Changing a minibinder against a Streptomyces family I36 peptidase inhibitor

The target was a peptidase inhibitor of family I36 from an unclassified Streptomyces, and the sequence used may represent just one domain of it.

Target: MGAIALTVATSNTAQATPLQPECSTTGAWGYVYADWYGAASRIDFQMTFSDTKADGHHAAARLVTEDVNGVKKYWPWHKDTNGANNGAVDYNSYATNSSGIFDWGVQVGRFEGSTMLNSCTDWAIA

Starting minibinder, 66 residues: MKIENMQGIELEDIVKVEEAVFKAPDKKGYDYYRVKFYDKNGRLRKIVVKVKKEDAEEFEKIMKSK

The two are predicted to dock like this:
């Protein structure tokens, strides 16, 4: 046989150890945790967040994910109904994306009604 | 002292603490802390842990000592 090169496709993509996504902004704090070991179509997550300022506004948080094409998804908001510094709220669930989940994180916001006043976002892999 | 939500990290793996900051209480007598630290491989890590309120002073002392 001539110079037939055997092409072995190897993935050099290192599976990153996620940093725990966590951030604070005025009046709101939160984080999300997942036991995530690389790209998958599903992520099981535990999200915890708190209203941190007694000012008549409320805190909320949501999962964010990024697919194989870099398309971000902002999942539904979940509100802190306990009030400022009166017990962090847990929301534990899962999310699926047929295009995969290649990054994930948390967005935390402070709201007046439906209007977001300020927010922060943190990603596991970035 | 019991520290929860360590995510498989042992206290001895926290080699040098860059910061350990109180963030929020829960309804079960725990306080949440963000901890940024260097591990045994020199990599900067970030976790959120839960510490009982009665242990918070000891926890902060330990984190400051690292």
């Amino acid at each position: 046989m001539g110079a037939i090169a055997l092409t072995v496709a190897t993935s050099n993509t290192a599976q990153a150890t996620p940093l725990q996504p966590e951030c604070s902004t005025t009046g709101a704090w939160g984080y999300v945790y997942a036991d995530w070991y690389g790209a998958a179509s599903r992520i099981d997550f535990q999200m915890t967040f708190s209203d941190t300022k007694a000012d008549g506004h409320h805190a909320a948080a949501r999962l964010v994910t990024e697919d194989v094409n870099g398309v971000k998804k902002y999942w539904p908001w979940h509100k802190d109904t306990n009030g400022a510094n009166n017990g962090a709220v847990d929301y534990n669930s899962y999310a699926t994306n047929s295009s995969g989940i290649f990054d994930w994180g948390v967005q935390v916001g402070r709201f007046e009604g439906s209007t977001m006043l300020n927010s922060c976002t943190d990603w596991a892999i970035a | 002292m019991k520290i929860e939500n360590m995510q498989g990290i042992e206290l001895e793996d926290i080699v040098k603490v860059e910061e350990a900051v109180f963030k929020a209480p829960d309804k079960k007598g725990y306080d949440y802390y963000r901890v940024k630290f260097y591990d045994k491989n020199g990599r900067l890590r970030k976790i959120v842990v839960k510490v009982k309120k009665e242990d918070a002073e000891e926890f902060e002392k330990i984190m400051k000592s690292k």

The site combined strands and loops. The target's strands supplied the aromatics W29, Y31 and Y33 and the acids E22, D90 and D122, while its loops supplied the stretches from A16 to Q20 and from N82 to A88. The binder met this surface with three strands and their neighbouring loops. All structures and effects on binding described here were computed, and none was measured in an experiment.

Each candidate was built on the best design so far, the baseline, and compared with it. Target residues are always labelled as such below; all others belong to the binder.

Predicted affinity after P25T stood about level with that of the baseline. P25, in the first strand, rested against target N85 and shared a backbone hydrogen bond with target A88. Threonine kept both contacts, and the neighbouring D26 came to lie against target A88. The proline ring was apparently not needed for these interactions, but with no clear gain, P25 stayed.

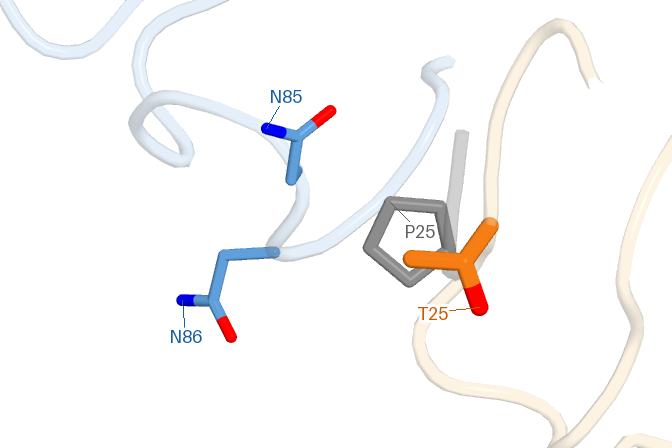
P25T beside target N85 and N86, with the old side chain in gray, the new one in orange and target residues in blue. In every panel, a dashed line is a polar contact in that particular model; the text counts only contacts that most of the models share.

Taken together, Y32R + R45Q appeared to disfavor binding in the model. Y32, in the second strand, had nestled among target W29, Y31, T48 and A88. Arginine kept the first three, adding a hydrogen bond to target Y31 and a salt bridge to target D90. In the third strand, R45 had only grazed target T17 and L19, whereas glutamine leaned on target P18. Elsewhere, K27 gained a hydrogen bond to target N82, but N5 lost its bond to target Y31 and P25 left target N85. An aromatic ring may suit this patch better than a flexible charge, although the two changes were never separated. Both were dropped.

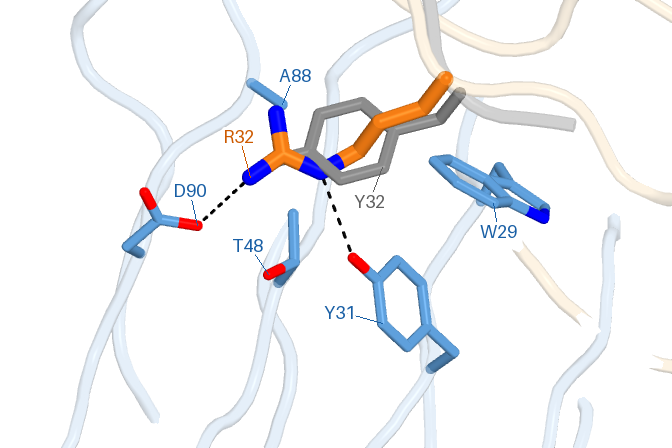
Y32R among target W29, Y31, T48, A88 and D90.

The K23G variant, modelled in complex with the target, was seemingly a far weaker binder. K23, in the first strand, had hydrogen-bonded to target S24 and lain against target W29, a natural pairing of lysine's long aliphatic stem with a broad ring. With glycine, no reliable binding arrangement emerged. Removing the side chain presumably cost both contacts and may also have loosened the strand.

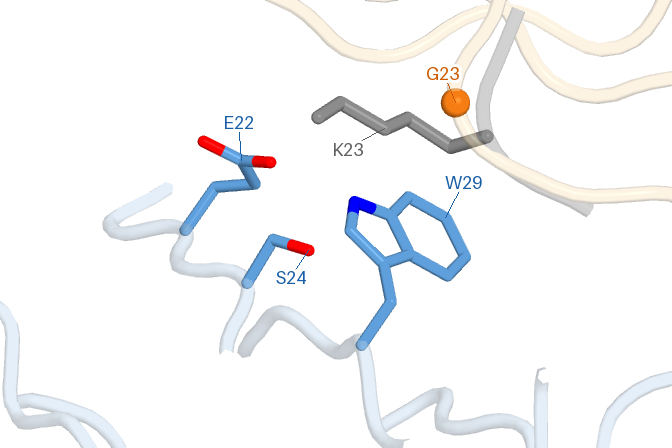
K23G with target E22, S24 and W29.

The model suggested that P25N left affinity for the target about where it was. Asparagine preserved the backbone hydrogen bond to target A88 but gave up the contact with target N85. Together with the threonine result, this implied that the backbone mattered more here than the side chain. The baseline kept its proline.

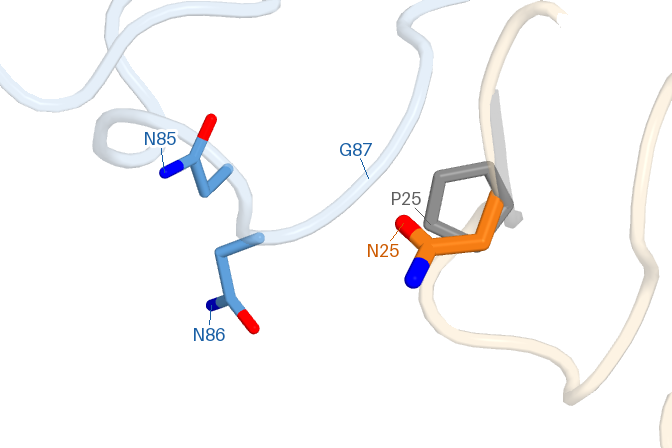
P25N next to target N85, N86 and G87.

Computed affinity after N5D was roughly equal to that of the baseline. The loop residue N5 had formed a hydrogen bond with target Y31, while aspartate made no lasting contact. That bond probably contributed little, as is common when water can satisfy the same polar groups. The change was not carried forward.

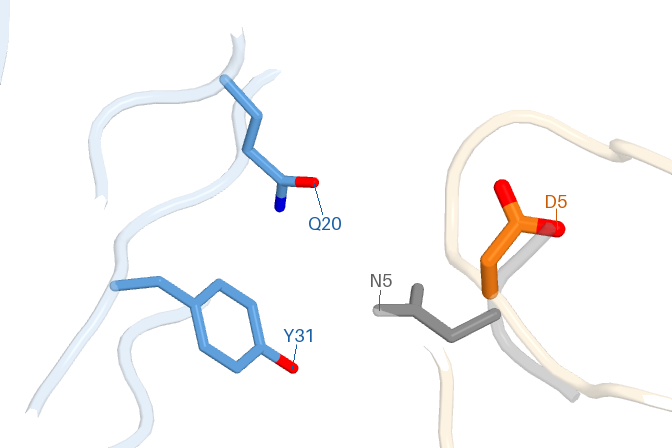
N5D near target Q20 and Y31.

As a pair, L44F + K46Y was predicted to disfavor binding heavily. Both positions lay in the third strand. L44 had only brushed target L19, but K46 had made salt bridges to target E22 and D122, a hydrogen bond to the backbone of target E22, and a backbone pairing with target Q20. The variant could not be placed on the target with confidence. Losing the positive charge between two acids was the likelier cause, though this candidate alone could not show that.

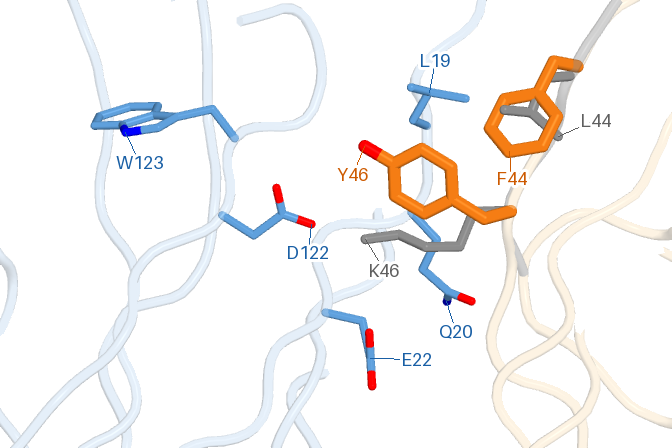
L44F + K46Y laid onto the earlier design's pose, with target L19, Q20, E22, D122 and W123.

Modelled with the target, the V48L variant looked like a much weaker binder. V48, also in the third strand, had fitted against target Q20, E22, W29 and Y31 while its backbone hydrogen-bonded to target Q20. Leucine yielded no convincing complex. It is longer than valine and branches farther from the backbone, so the likely problem was shape: being hydrophobic did not seem to be enough.

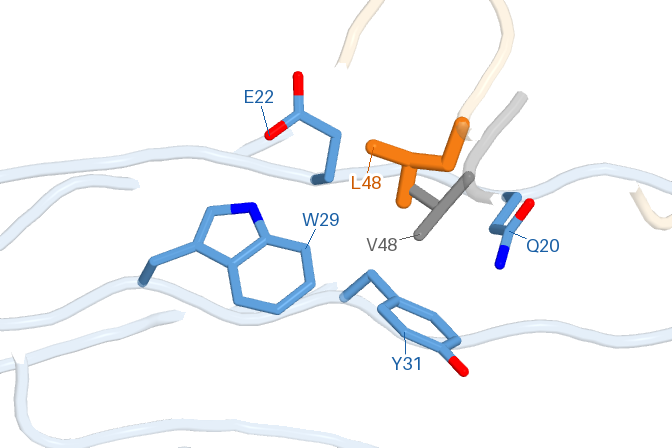
V48L among target Q20, E22, W29 and Y31.

The model suggested that K46R left affinity lower than before. Arginine retained the salt bridge to target D122 but lost lysine's interactions with target Q20 and E22, and K23 picked up a salt bridge to target E22 instead. Since the charge was unchanged, geometry probably explained the loss. A broad, flat guanidinium group may not fit where lysine's compact amino group reached several partners.

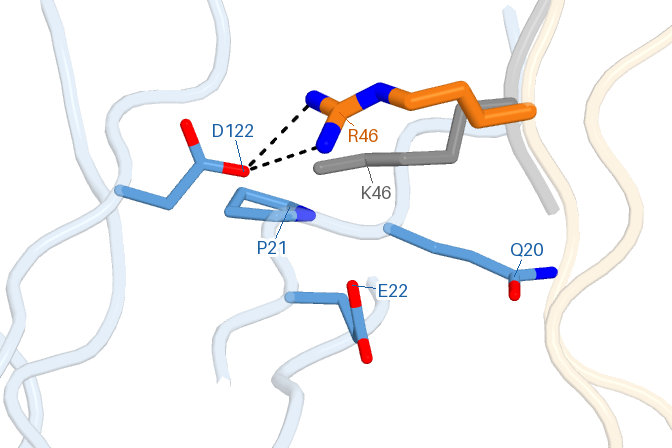
K46R with target Q20, P21, E22 and D122.

Predicted affinity after K46I + V48S fell far below that of the baseline. No dependable pose remained from which to read new contacts. Isoleucine could not offer lysine's charge to target E22 and D122, and serine put a small polar group where valine had met target W29 and Y31. Either loss might have been enough, and the starting design remained the baseline.

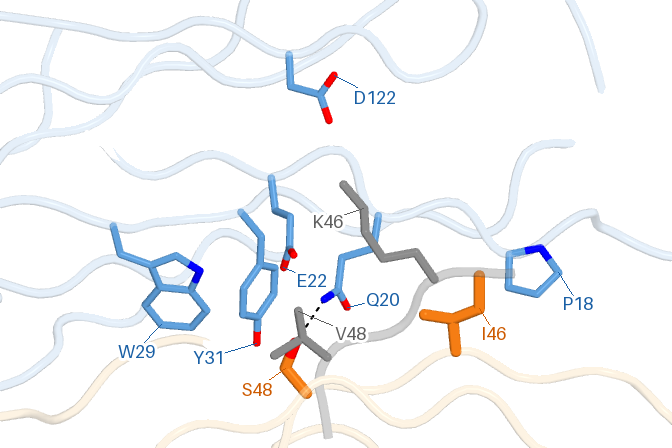
K46I + V48S with target P18, Q20, E22, W29, Y31 and D122.

Taken on its own, Q7Y appeared to favor binding in the prediction. In its loop, Q7 had hydrogen-bonded to target Q20 and touched target Y33. Tyrosine did both and also packed against target Q20. Its ring plausibly supplied more contact surface while retaining the ability to hydrogen-bond. Q7Y became part of the baseline.

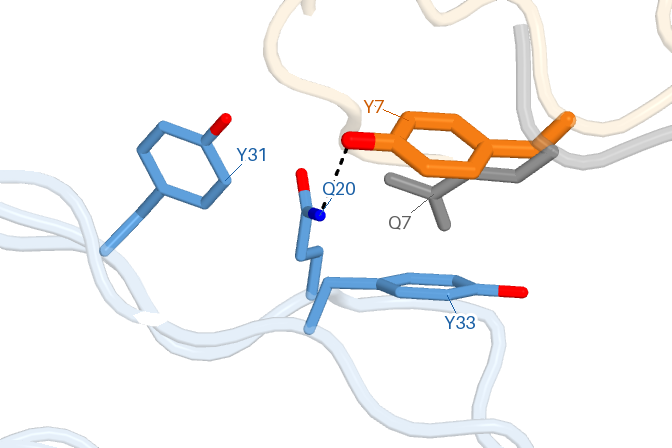
Q7Y beside target Q20, Y31 and Y33.

The V48I variant, modelled in the complex, was seemingly a weaker binder. Isoleucine kept valine's contacts and added packing against target Q20, while K27 reached target G87 and I47 reached target P18. However, R34 stopped packing against target E22, and K46 lost both its bond to the backbone of target E22 and its salt bridge to target D122. One extra carbon may have been enough to disturb the nearby charged network, so valine stayed.

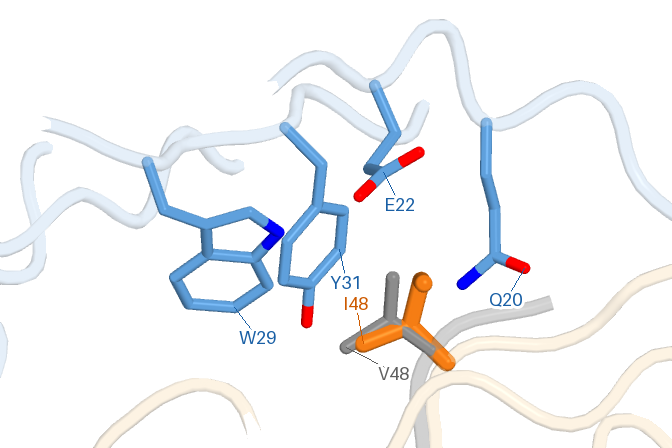
V48I among target Q20, E22, W29 and Y31.

The model indicated that K46Y left affinity far lower than before. In this baseline, K46 paired its backbone with target P18 and Q20, lay against target L19, hydrogen-bonded to the backbone of target Q20 and E22, and bridged target E22 and D122. Tyrosine made only a glancing contact with target Q20. This change was therefore sufficient for a large predicted loss without L44F, probably because a neutral ring could not serve that cluster of oxygen atoms.

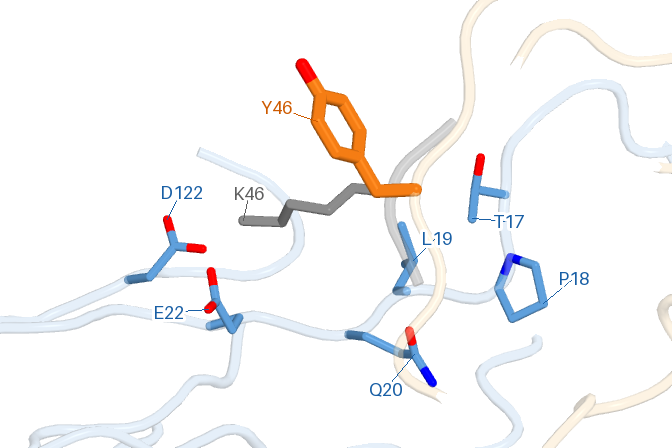
K46Y with target T17, P18, L19, Q20, E22 and D122.

Expected affinity after M6P stood above that of the baseline. M6 had no persistent contact with the target, whereas proline settled against target Y33, alongside Y7. Proline often packs well on aromatic rings, and it may also have stiffened this loop. N5 lost its hydrogen bond to target Y31, which N5D had already suggested was dispensable. M6P joined Q7Y in the baseline.

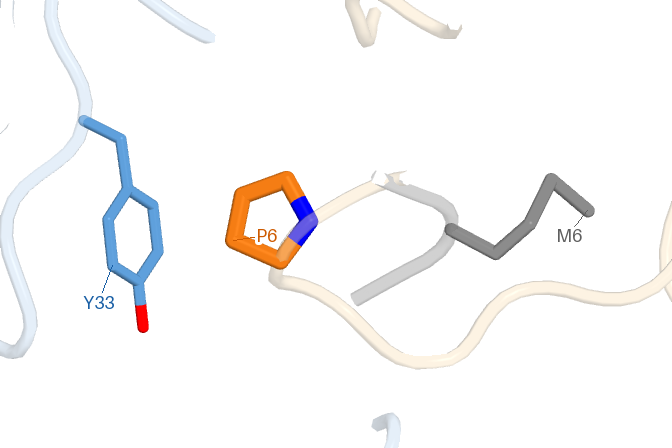
M6P beside target Y33, with the old binder laid onto the new pose.

In combination, E19D + R43S appeared to favor computed binding. Position 19, in the first strand, made no stable target contact as either acid. R43, in the third strand, had touched target P18, and serine gave that up. The gains came elsewhere: K23 formed a salt bridge to target E22, and K27 hydrogen-bonded to the backbone of target N86. Contacts at the changed positions did not explain the improvement, and neither change could be credited alone. Both were carried forward.

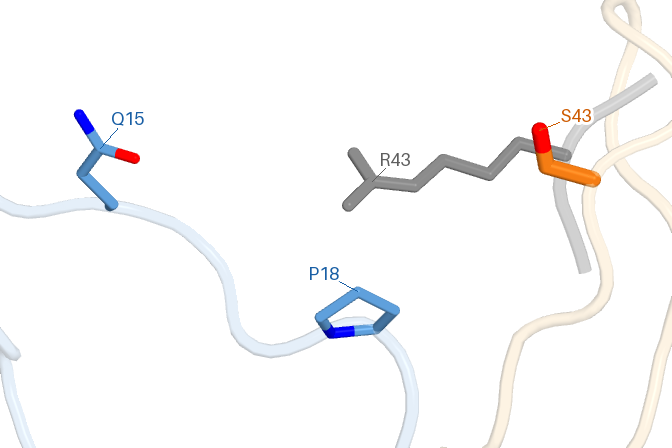
R43S near target Q15 and P18.

The modelled K27Y variant came out as a far weaker binder. The loop residue K27 had rested on target N82 and bonded to the backbone of target N86, but tyrosine scarcely reached target N86, and the binder shifted. Y7 gained contacts with target P18 and L19, and F22 met target W29, while K23 lost its hold on target E22, S24 and W29. Lysine at 27 may have helped set the binder's orientation in a way the bulky ring could not. It was retained.

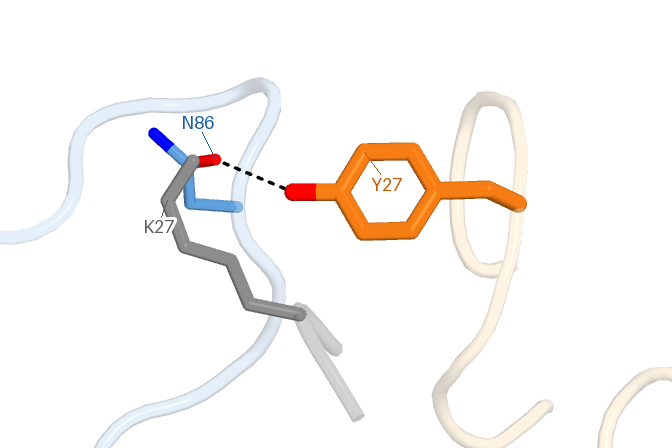
K27Y near target N86, with the old binder laid onto the new pose.

The model suggested that K46F left affinity much lower than before. Phenylalanine held none of lysine's contacts with target P18, L19, Q20, E22 or D122, and the binder moved on the target. As with tyrosine, an uncharged aromatic seemed poorly matched to acids and backbone carbonyls. The change was dropped.

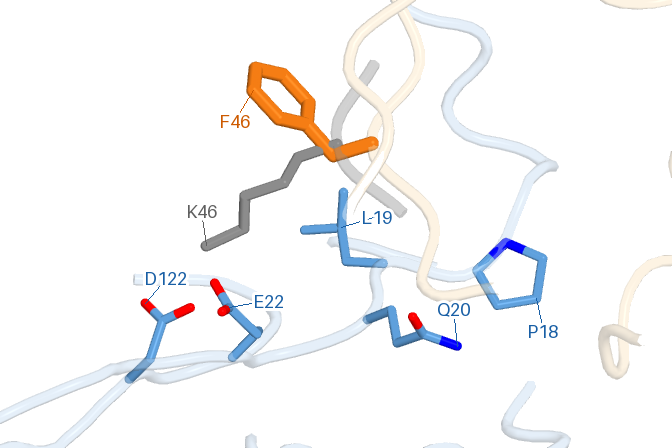
K46F with target P18, L19, Q20, E22 and D122.

The best design overall carried M6P + Q7Y + E19D + R43S. It was predicted to bind far better than the starting design, with a confidently modelled interface.

Final design: MKIENPYGIELEDIVKVEDAVFKAPDKKGYDYYRVKFYDKNGSLRKIVVKVKKEDAEEFEKIMKSK

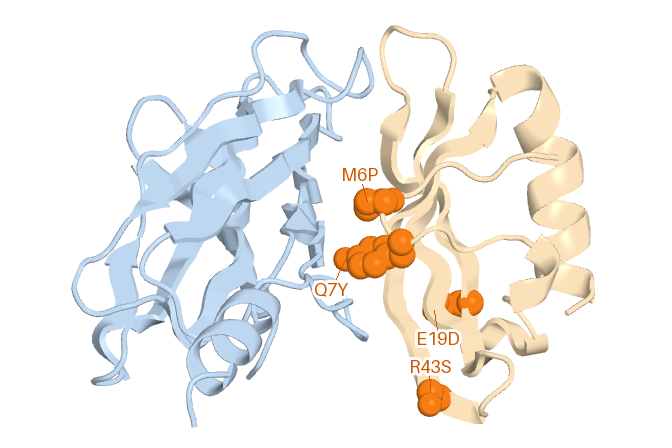
The whole final complex, with the target in pale blue, the binder in pale orange and the side chains that differ from the start as orange spheres.

For this target, the predictions favored lysine at binder position 46, engaging target E22, D122 and the backbone around target Q20, and valine at 48, fitted against target W29 and Y31. They also favored lysine at 23, reaching target E22, S24 and W29, and at 27, meeting target N82 and N86. Y32 on the aromatic patch and R34 at target E22 were further parts of that interface, though neither was changed alone. The gains came from proline at 6 and tyrosine at 7 against target Y33, and from E19D + R43S as a pair. Positions 5 and 25 tolerated the changes tried, with the backbone bond from position 25 to target A88 preserved.

The predictions argued against aromatics at 46, tyrosine at 27 and glycine at 23. They also disfavored changes that looked conservative, namely arginine at 46 and leucine or isoleucine at 48, where the target seemed to need a particular size and shape as well as matching charge or hydrophobicity.